Engineer: The target is a Pseudomonadota protein containing an Activator of Hsp90 ATPase homologue 1/2-like C-terminal domain: MLTQPSLTLARRLKAPASKVFEAWTDPTKIVQWFGPGHTIGDSVKADMDVRVGGHFKINFSTDDGQSHQVGGKYLEVTPYQRLVFSWAWHSTPERVSQVTVVLREEGDVTLLTLTHDKFFDEAARDGHKRGWTGTLDKLEKFFA

The starting binder is an antibody Fv, numbered sequentially along each chain: VH: QITLKESGPTLVKPTQTLTLTCTVSGFSLTWFAVHWIRQPPGKALEWLGVIETDGDTYYNAAFMSRLTITKDNSKNQVVLTMNNMDPVDTATYYCARESMFFEHFAYWGQGTLVTVSS VL: DIQMTQSPSSLSASVGDRVTITCKASQDISDKLAWYQQKPGKAPKLLIYDAYNRMTGVPDRFSGSGYGTDFTFTISSLQPEDIATYFCQQESGGIFTFGQGTKLEIK

Predicted structure:
Amino acid sequence: MLTQPSLTLARRLKAPASKVFEAWTDPTKIVQWFGPGHTIGDSVKADMDVRVGGHFKINFSTDDGQSHQVGGKYLEVTPYQRLVFSWAWHSTPERVSQVTVVLREEGDVTLLTLTHDKFFDEAARDGHKRGWTGTLDKLEKFFA
Amino acid sequence: QITLKESGPTLVKPTQTLTLTCTVSGFSLTWFAVHWIRQPPGKALEWLGVIETDGDTYYNAAFMSRLTITKDNSKNQVVLTMNNMDPVDTATYYCARESMFFEHFAYWGQGTLVTVSS
Amino acid sequence: DIQMTQSPSSLSASVGDRVTITCKASQDISDKLAWYQQKPGKAPKLLIYDAYNRMTGVPDRFSGSGYGTDFTFTISSLQPEDIATYFCQQESGGIFTFGQGTKLEIK
Repeated sequence: MLTQPSLTLARRLKAPASKVFEAWTDPTKIVQWFGPGHTIGDSVKADMDVRVGGHFKINFSTDDGQSHQVGGKYLEVTPYQRLVFSWAWHSTPERVSQVTVVLREEGDVTLLTLTHDKFFDEAARDGHKRGWTGTLDKLEKFFA
Repeated sequence: QITLKESGPTLVKPTQTLTLTCTVSGFSLTWFAVHWIRQPPGKALEWLGVIETDGDTYYNAAFMSRLTITKDNSKNQVVLTMNNMDPVDTATYYCARESMFFEHFAYWGQGTLVTVSS
Repeated sequence: DIQMTQSPSSLSASVGDRVTITCKASQDISDKLAWYQQKPGKAPKLLIYDAYNRMTGVPDRFSGSGYGTDFTFTISSLQPEDIATYFCQQESGGIFTFGQGTKLEIK
């Protein structure tokens, strides 16, 4: 079986791991920072059942006149340390990938490492690298 | 407002090097990839290449020996350089912004017609 | 590379007519297909993304359908301002391939 494309991004966030985990798992928090760089901020809606086997959906609009929905299922939920969830766009539900978020406290900051793997192809990986870069930049600002 | 605008010479002699600049406004080159796409008169669009947010470049194999795309994030500029121009390279040249997660183009420059003749 | 074959290459129709344009991909691209409108002397305008989704502000008379290799673009009731060339574009595989276009004219 060929190795599927993947990406890894890391950020040092000025917050304890509990607050960073809350930012990913509380729908009232995730809507404040989530989305690629051209996301219309008040357009983000989240519906999340954060437990193993629970599902999530995030809807958002972008400034170019597009609307998007992404969703998945939680595969691992380890408070303050680790989240693993599946990831598929509503438009291509058969293209399922996987996101792993790992948190490690380092003094007064938290190192967040995001790995997104099992991409359908390299183009999907490259596009998500762009999207996650903007999204994680906004998460960094959320804690600045 | 989000804009892209191509600038550079409109007439180039065969064998010369074409340099075009795409100046962008309203978005960051650290968040969006910018592509160069051309259209010969009366013909289909041809994708030339892309510069990614991290500066990596990918080129259409038909042009990769002659083509260089560079950028300066702080100047909001993406530069196309195409060596050894030929009359068949006469076309309108566009820069376009790729959607962040997706592979289509909602924002295009107006394009600049480049004519290659003696 | 994935090739996009568009038909017809040109089309003449009357105001109010239903217009249909097709694109065929050489490989399965799921629903990853975009449709553009290009008026003379202008850059392409994205109308439809992911085969079905209209961009905000695009009139309801424009629609898209299809999955896999066969895609259809429809104008349900042709208007005079719809004179343009229409292109499909595959959105998959990191290689950006456009159909050759359909030139649409009003009788």

Where does it sit?

Analyst: It covers a helical stretch of the target that includes Lys129 and Arg130, strand residues such as Gln66, His68 and Trp89, and the surrounding loops. All structures and outcomes here are model predictions, untested by experiment. Each candidate is compared with the baseline, the best design so far.

Engineer: Is heavy-chain S99A harmful or helpful to the complex?

Analyst: Harmful, by prediction. Ser99 in CDR-H3 makes a backbone hydrogen bond to target Arg130. Alanine could in principle do the same, and the candidate has no reliable modelled placement, so the loss is unexplained. Serine stays.

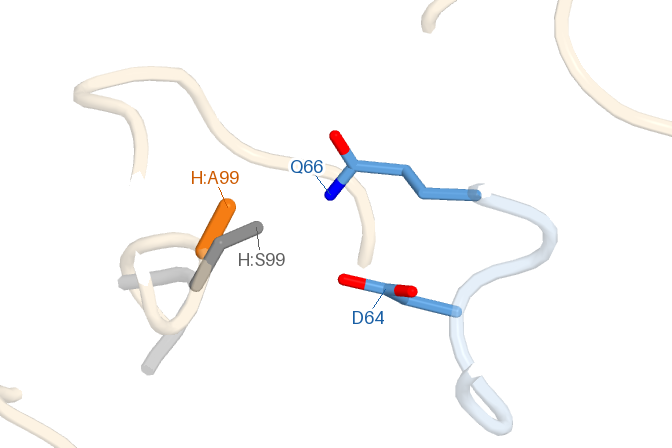
Heavy-chain S99A beside target Asp64 and Gln66, with the old side chain gray, the new one orange and target residues blue. Throughout, dashed lines are the polar contacts of just the one model drawn; the discussion ignores those that don't recur across predictions.

Engineer: Is binding worse or better with light-chain Y49D?

Analyst: Predicted binding is worse, so the baseline stands. This framework tyrosine rests against target Gln66 and hydrogen-bonds to the backbone of target Ser67. The candidate's contacts are uncertain, but a short, charged aspartate probably fills that space poorly.

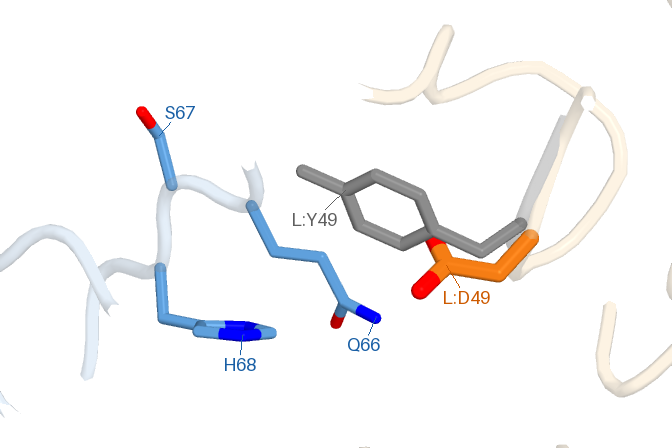
Light-chain Y49D laid onto the earlier design's pose, with target Gln66, Ser67 and His68.

Engineer: In what direction, if any, would heavy-chain E52W+D54E move binding?

Analyst: Downward, the model says, and neither change is kept. In CDR-H2, Glu52 forms a salt bridge with target Arg130, despite lying near target Asp126, while Asp54 pairs with target Lys129. Disturbing these charge pairs may be the cost, but the candidate cannot be placed with confidence and the changes cannot be judged separately.

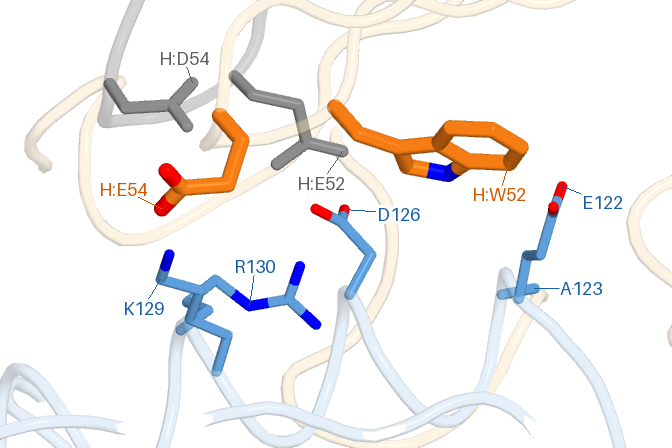
Heavy-chain E52W+D54E with target Asp126, Lys129 and Arg130.

Engineer: Would heavy-chain Y58K + light-chain Y49F bind less well than the baseline?

Analyst: No, it is predicted to bind better, and it becomes the baseline. Tyr58 in CDR-H2 only grazes target Asp126, light-chain Tyr49 contacts target Gln66 and Ser67, and neither replacement holds a steady contact.

Elsewhere, light-chain Lys32 gains a salt bridge to target Asp121, heavy-chain Met100 reaches target His38, and heavy-chain Phe101 trades target Gly131 for Gly127. Heavy-chain Trp31 lets go of target Gly134 and Asp137. The benefit may come from this resettling, with neither change creditable alone.

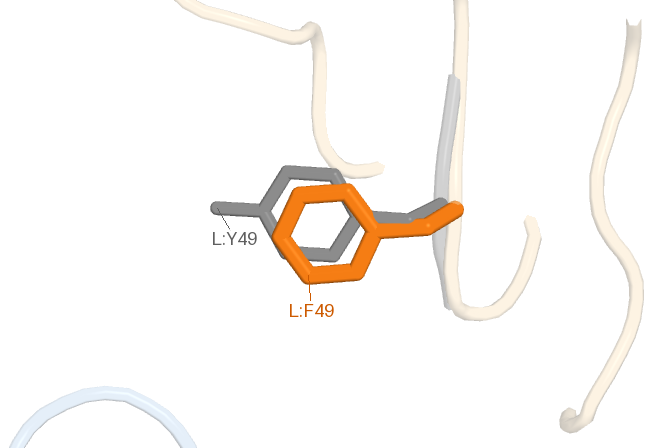
Light-chain Y49F, with the old binder laid onto the new pose.

Engineer: After light-chain D31N, how well does the antibody bind?

Analyst: Probably better than before, according to the prediction, so Asn31 is carried forward. This CDR-L1 position exchanges a salt bridge with target Arg95 for a hydrogen bond. A neutral amide may cost less to pull out of water while still offering the arginine a partner.

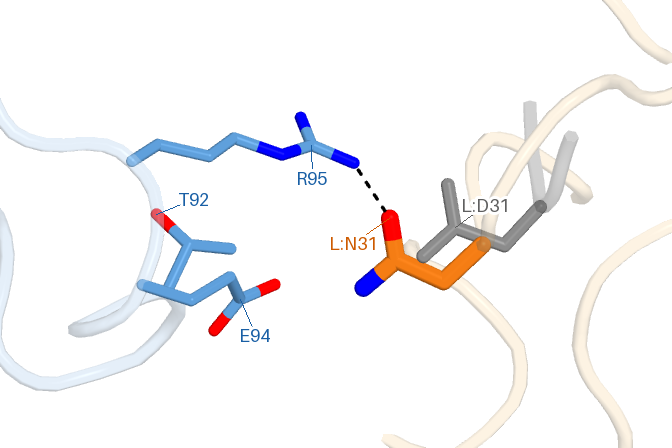
Light-chain D31N with target Thr92, Glu94 and Arg95.

Engineer: If light-chain K32S were made, would binding suffer?

Analyst: Yes, predicted binding suffers badly. Lys32 in CDR-L1 forms a salt bridge with target Asp121, whereas serine only brushes target Arg95. Losing the lysine's reach and charge seems to outweigh new packing between light-chain Phe49 and target Gln66. Lysine stays.

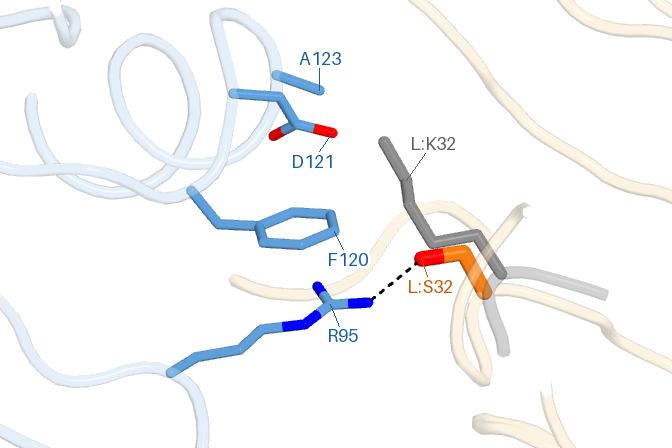
Light-chain K32S with target Arg95, Phe120 and Asp121.

Engineer: Does heavy-chain E98Q + light-chain F49Y harm or help the complex?

Analyst: It helps in the model, and both changes enter the baseline, restoring the original tyrosine. Glu98 in CDR-H3 has a salt bridge to target Arg130, which glutamine hardly touches. Either ring at light-chain 49 only skims target Gln66. Heavy-chain Phe101 regains target Gly131, while heavy-chain Ser99 loses its backbone bond to target Arg130. These contacts do not readily explain the gain.

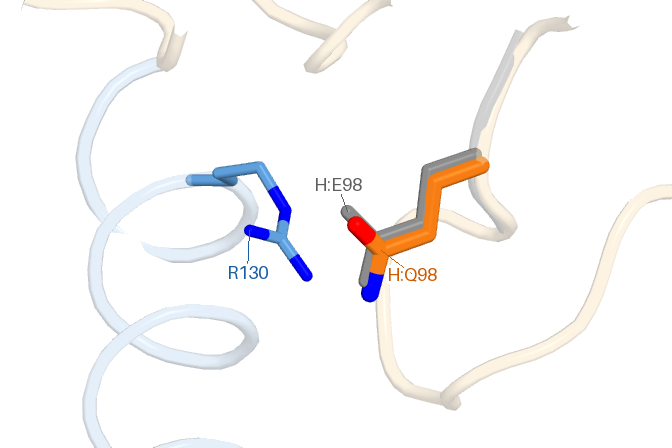
Heavy-chain E98Q with target Arg130.

Engineer: Which way, if any, does heavy-chain G26Q move binding?

Analyst: Predicted binding stays put. Glycine and glutamine at this CDR-H1 position both make only glancing contact with target Asp63, so the added side chain appears to find little to do. The baseline keeps glycine.

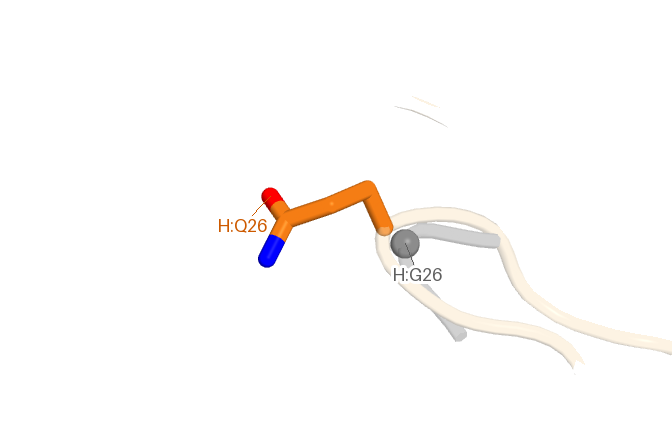
Heavy-chain G26Q, with no target residue close enough to be drawn.

Engineer: Is binding worse or better with light-chain S30T?

Analyst: Neither; it is computed to be about the same, and serine stays. Ser30 in CDR-L1 hydrogen-bonds to target Arg95, while threonine, with its extra methyl group, leans on target Phe120. That looks like an even trade.

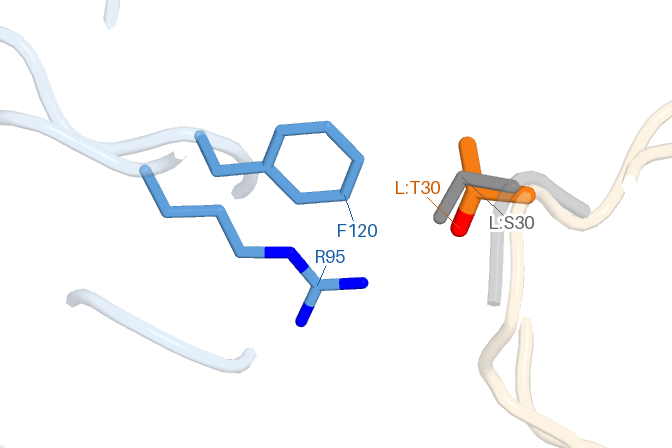
Light-chain S30T with target Arg95 and Phe120.

Engineer: Would heavy-chain Y107H bind less well than the baseline?

Analyst: No, it is expected to bind about as well. Either ring at this CDR-H3 position lies against target Asp64. Meanwhile, target Arg95 gains a salt bridge with light-chain Asp50 and loses its hydrogen bond with light-chain Ser30. The baseline retains tyrosine.

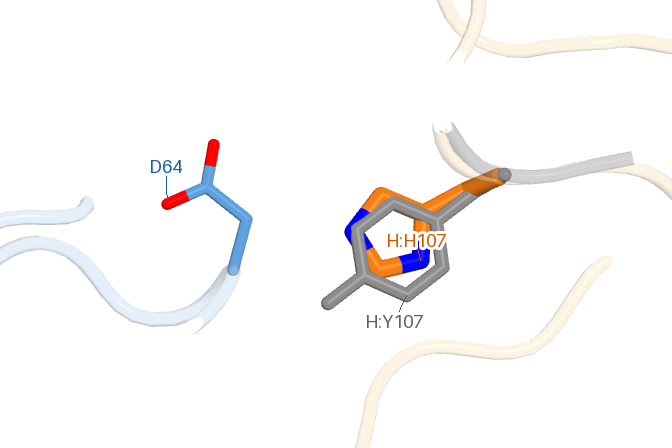
Heavy-chain Y107H with target Asp64.

Engineer: How well does it bind after heavy-chain S99Y+F101G?

Analyst: Far less well, the model predicts, so both changes are dropped. Phe101 in CDR-H3 nestles among target Pro36, Trp89, Gly127, His128 and Gly131, and glycine gives up nearly all of that. Neighbouring heavy-chain Met100 also loses its hold on target Arg130.

Tyr99 does add contacts that Ser99 lacks here, with target Asp64, Gln66 and His68, and CDR-H1 gains some too. The missing phenyl ring is a plausible cause of the drop, though the pairing leaves that unproven.

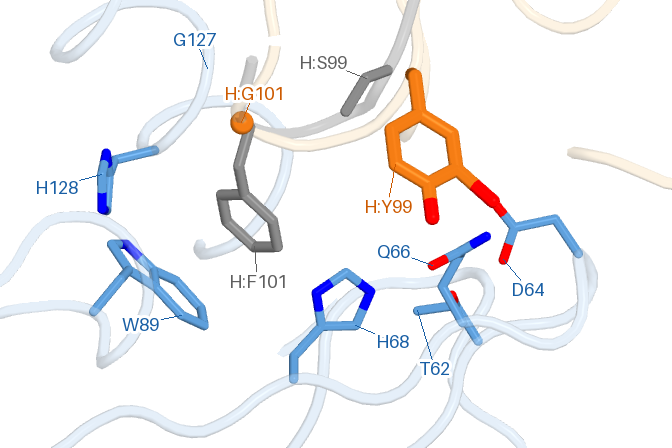
Heavy-chain S99Y+F101G with target Asp64, Gln66, His68, Trp89 and His128.

Engineer: If heavy-chain M100H were made, would binding suffer?

Analyst: No, predicted binding improves greatly, making this the baseline. Met100 in CDR-H3 lies against target Pro36, His38, Arg130 and Gly131. Histidine keeps the Pro36 contact and the backbone bond to Arg130, packs against target Gly37 and Thr62, and hydrogen-bonds to the Gly37 backbone.

Glycine leaves its backbone accessible, which may suit a ring that can both pack and hydrogen-bond. Heavy-chain Trp31 also recovers target Gly134 and Asp137, and heavy-chain Gln98 settles against target Arg130, although contacts with target Asp63, Arg95 and Ala123 are lost elsewhere.

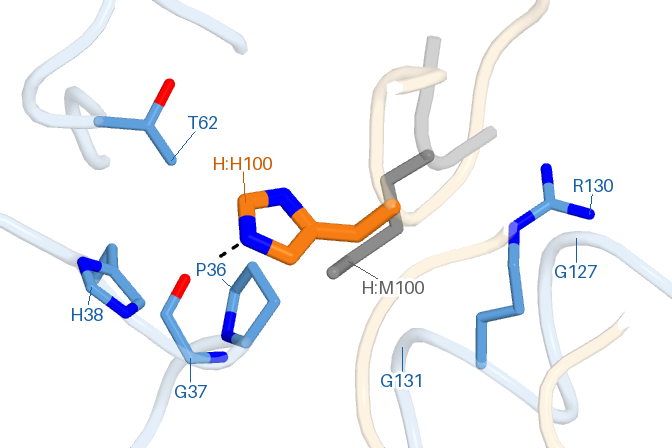
Heavy-chain M100H with target Pro36, Gly37, His38, Thr62 and Arg130.

Engineer: Is heavy-chain T30Y + light-chain M55Y harmful or helpful?

Analyst: Very harmful in the prediction, and the baseline stands. Position 30 in CDR-H1 scarcely reaches target Thr133 either way. Met55 in CDR-L2 touches target Gly65 and Gln66, while tyrosine keeps only Gln66. Heavy-chain Phe102 also comes away from target His68 and Trp89, suggesting that added bulk shifts the fit in a way that new CDR-L1 hydrogen bonds to target Arg95 cannot repay.

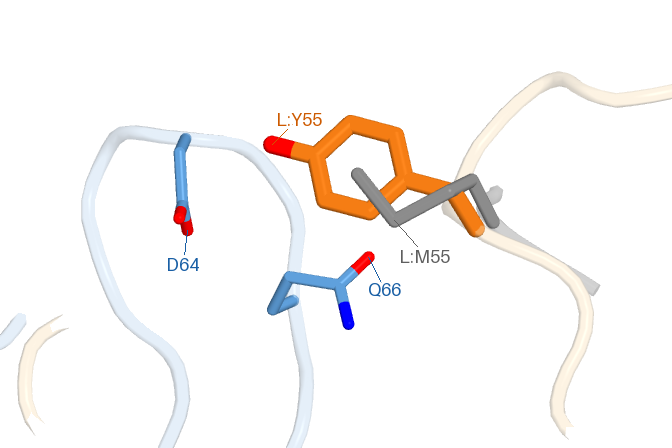
Light-chain M55Y with target Asp64 and Gln66, the old binder laid onto the new pose.

Engineer: In what direction would heavy-chain T53E + light-chain E91W move binding?

Analyst: Sharply downward, as modelled, so neither is kept. Glu53 in CDR-H2 preserves threonine's packing against target Arg130 and adds a salt bridge to target Lys129. Position 91 in CDR-L3 only grazes target Ala123, before and after. Heavy-chain Trp31 loses target His38, and heavy-chain Phe102 loses its backbone bond to target Arg130, but other contacts form, and the size of the drop remains unexplained.

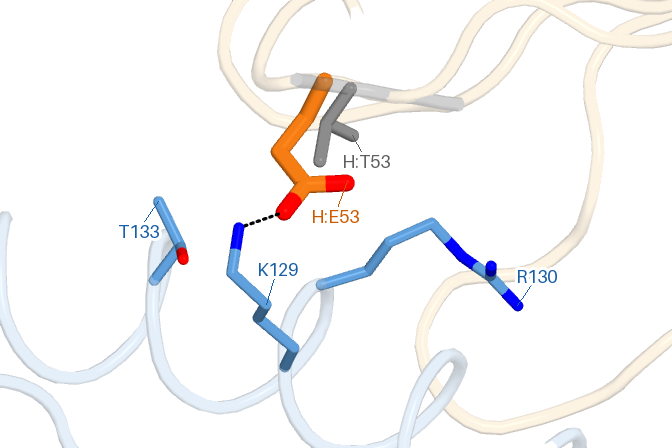
Heavy-chain T53E with target Lys129, Arg130 and Thr133.

Engineer: Is binding worse or better with heavy-chain S99E + light-chain K32W?

Analyst: Far worse, by prediction, and both are set aside. In this baseline, heavy-chain Ser99 hydrogen-bonds to target Gln66 and Arg130. Glutamate loses those bonds and brings a negative charge close to target Asp64, while heavy-chain His100 loses its backbone bond to Arg130.

Light-chain Lys32 now sits near the like-charged target Arg95, and tryptophan packs against that arginine and target Thr92. Repulsion at heavy-chain 99 is a reasonable suspect, but either change could contribute.

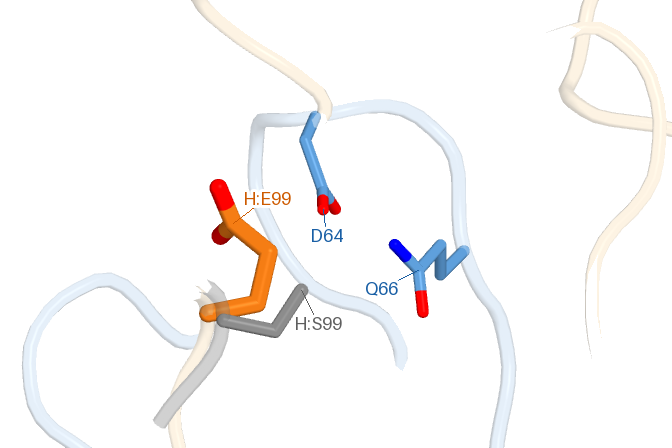
Heavy-chain S99E with target Asp64 and Gln66.

Engineer: Would heavy-chain F102M bind less well than the baseline?

Analyst: Yes, much less well in the model. Phe102 in CDR-H3 packs against target His68 and Trp89 and makes a backbone bond to target Arg130. Methionine manages only faint contacts, and light-chain Tyr49 loses target His68 too. A flexible hydrophobic chain apparently cannot replace a flat ring against these aromatic residues, so phenylalanine stays.

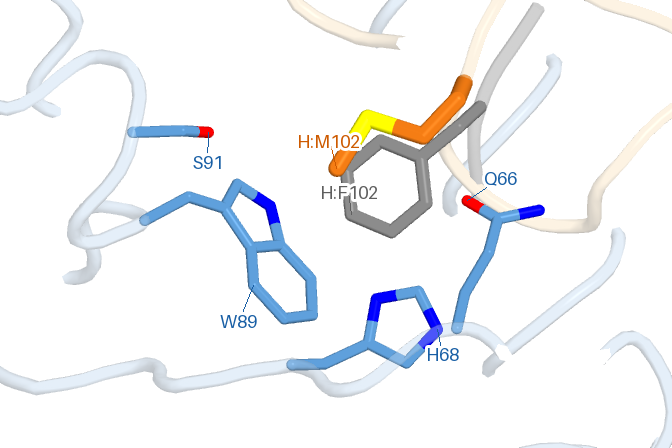
Heavy-chain F102M with target Gln66, His68, Trp89 and Ser91.

Engineer: After heavy-chain F102E, how well does it bind?

Analyst: Probably less well than before, the prediction says, so the baseline holds. Glutamate gives up the same packing and backbone bond, merely brushing target Gln66, His68 and Arg130. Since uncharged methionine also falls short, the lost ring is a likelier explanation than the added charge.

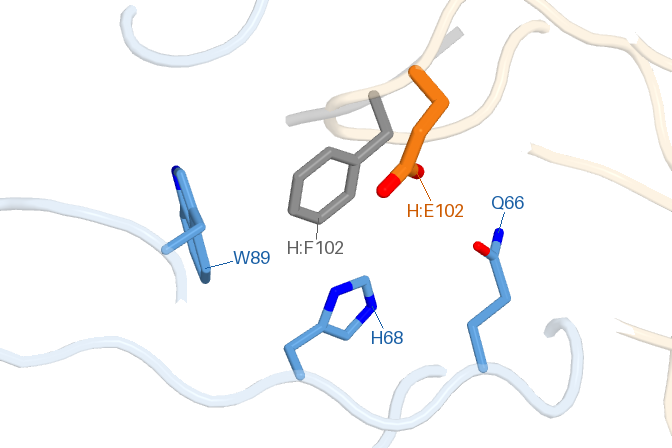
Heavy-chain F102E with target Gln66, His68 and Trp89.

Engineer: Which design comes out best overall?

Analyst: The one with heavy-chain Y58K+E98Q+M100H and light-chain D31N. It is predicted to bind far better than the start, with a confidently modelled interface: VH: QITLKESGPTLVKPTQTLTLTCTVSGFSLTWFAVHWIRQPPGKALEWLGVIETDGDTKYNAAFMSRLTITKDNSKNQVVLTMNNMDPVDTATYYCARQSHFFEHFAYWGQGTLVTVSS VL: DIQMTQSPSSLSASVGDRVTITCKASQDISNKLAWYQQKPGKAPKLLIYDAYNRMTGVPDRFSGSGYGTDFTFTISSLQPEDIATYFCQQESGGIFTFGQGTKLEIK

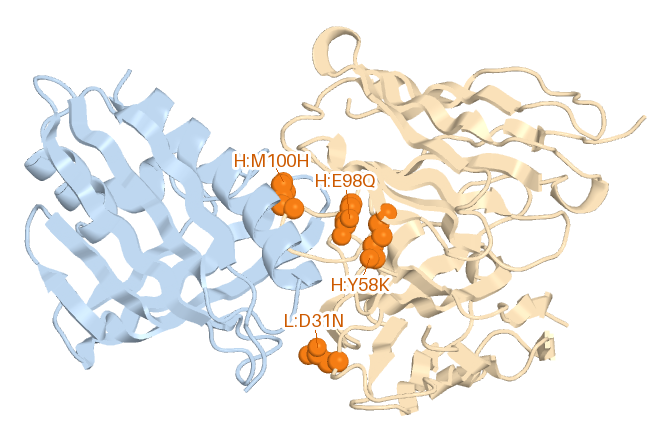
The whole final complex, with the target pale blue, the binder pale orange and side chains that differ from the start as orange spheres.

Engineer: What does this target want from a binder?

Analyst: The predictions favor a run of rings in heavy-chain CDR-H3: His100 packing and hydrogen-bonding at target Gly37, Phe101 against target Pro36, Phe60, Trp89 and His128, and Phe102 against target His68 and Trp89. Small, polar Ser99 precedes them, and the loop's backbone engages target Arg130.

Around that core, the favored design pairs heavy-chain Glu52 and Asp54 with target Arg130 and Lys129, and sets heavy-chain Trp31 against target Gly37, His38 and Gly134. It has a neutral amide at light-chain 31, lysine at 32 and an aromatic ring at 49. Heavy-chain 26 and 107 and light-chain 30 tolerate the changes tried.

The predictions argue against removing the CDR-H3 phenyl rings, shortening light-chain Lys32 or putting an acid at light-chain 49. Evidence from paired changes also cautions against an acid at heavy-chain 99 and extra aromatic bulk around the edges. An added salt bridge does not ensure better predicted binding, so judge each change by whether the CDR-H3 rings keep their contacts.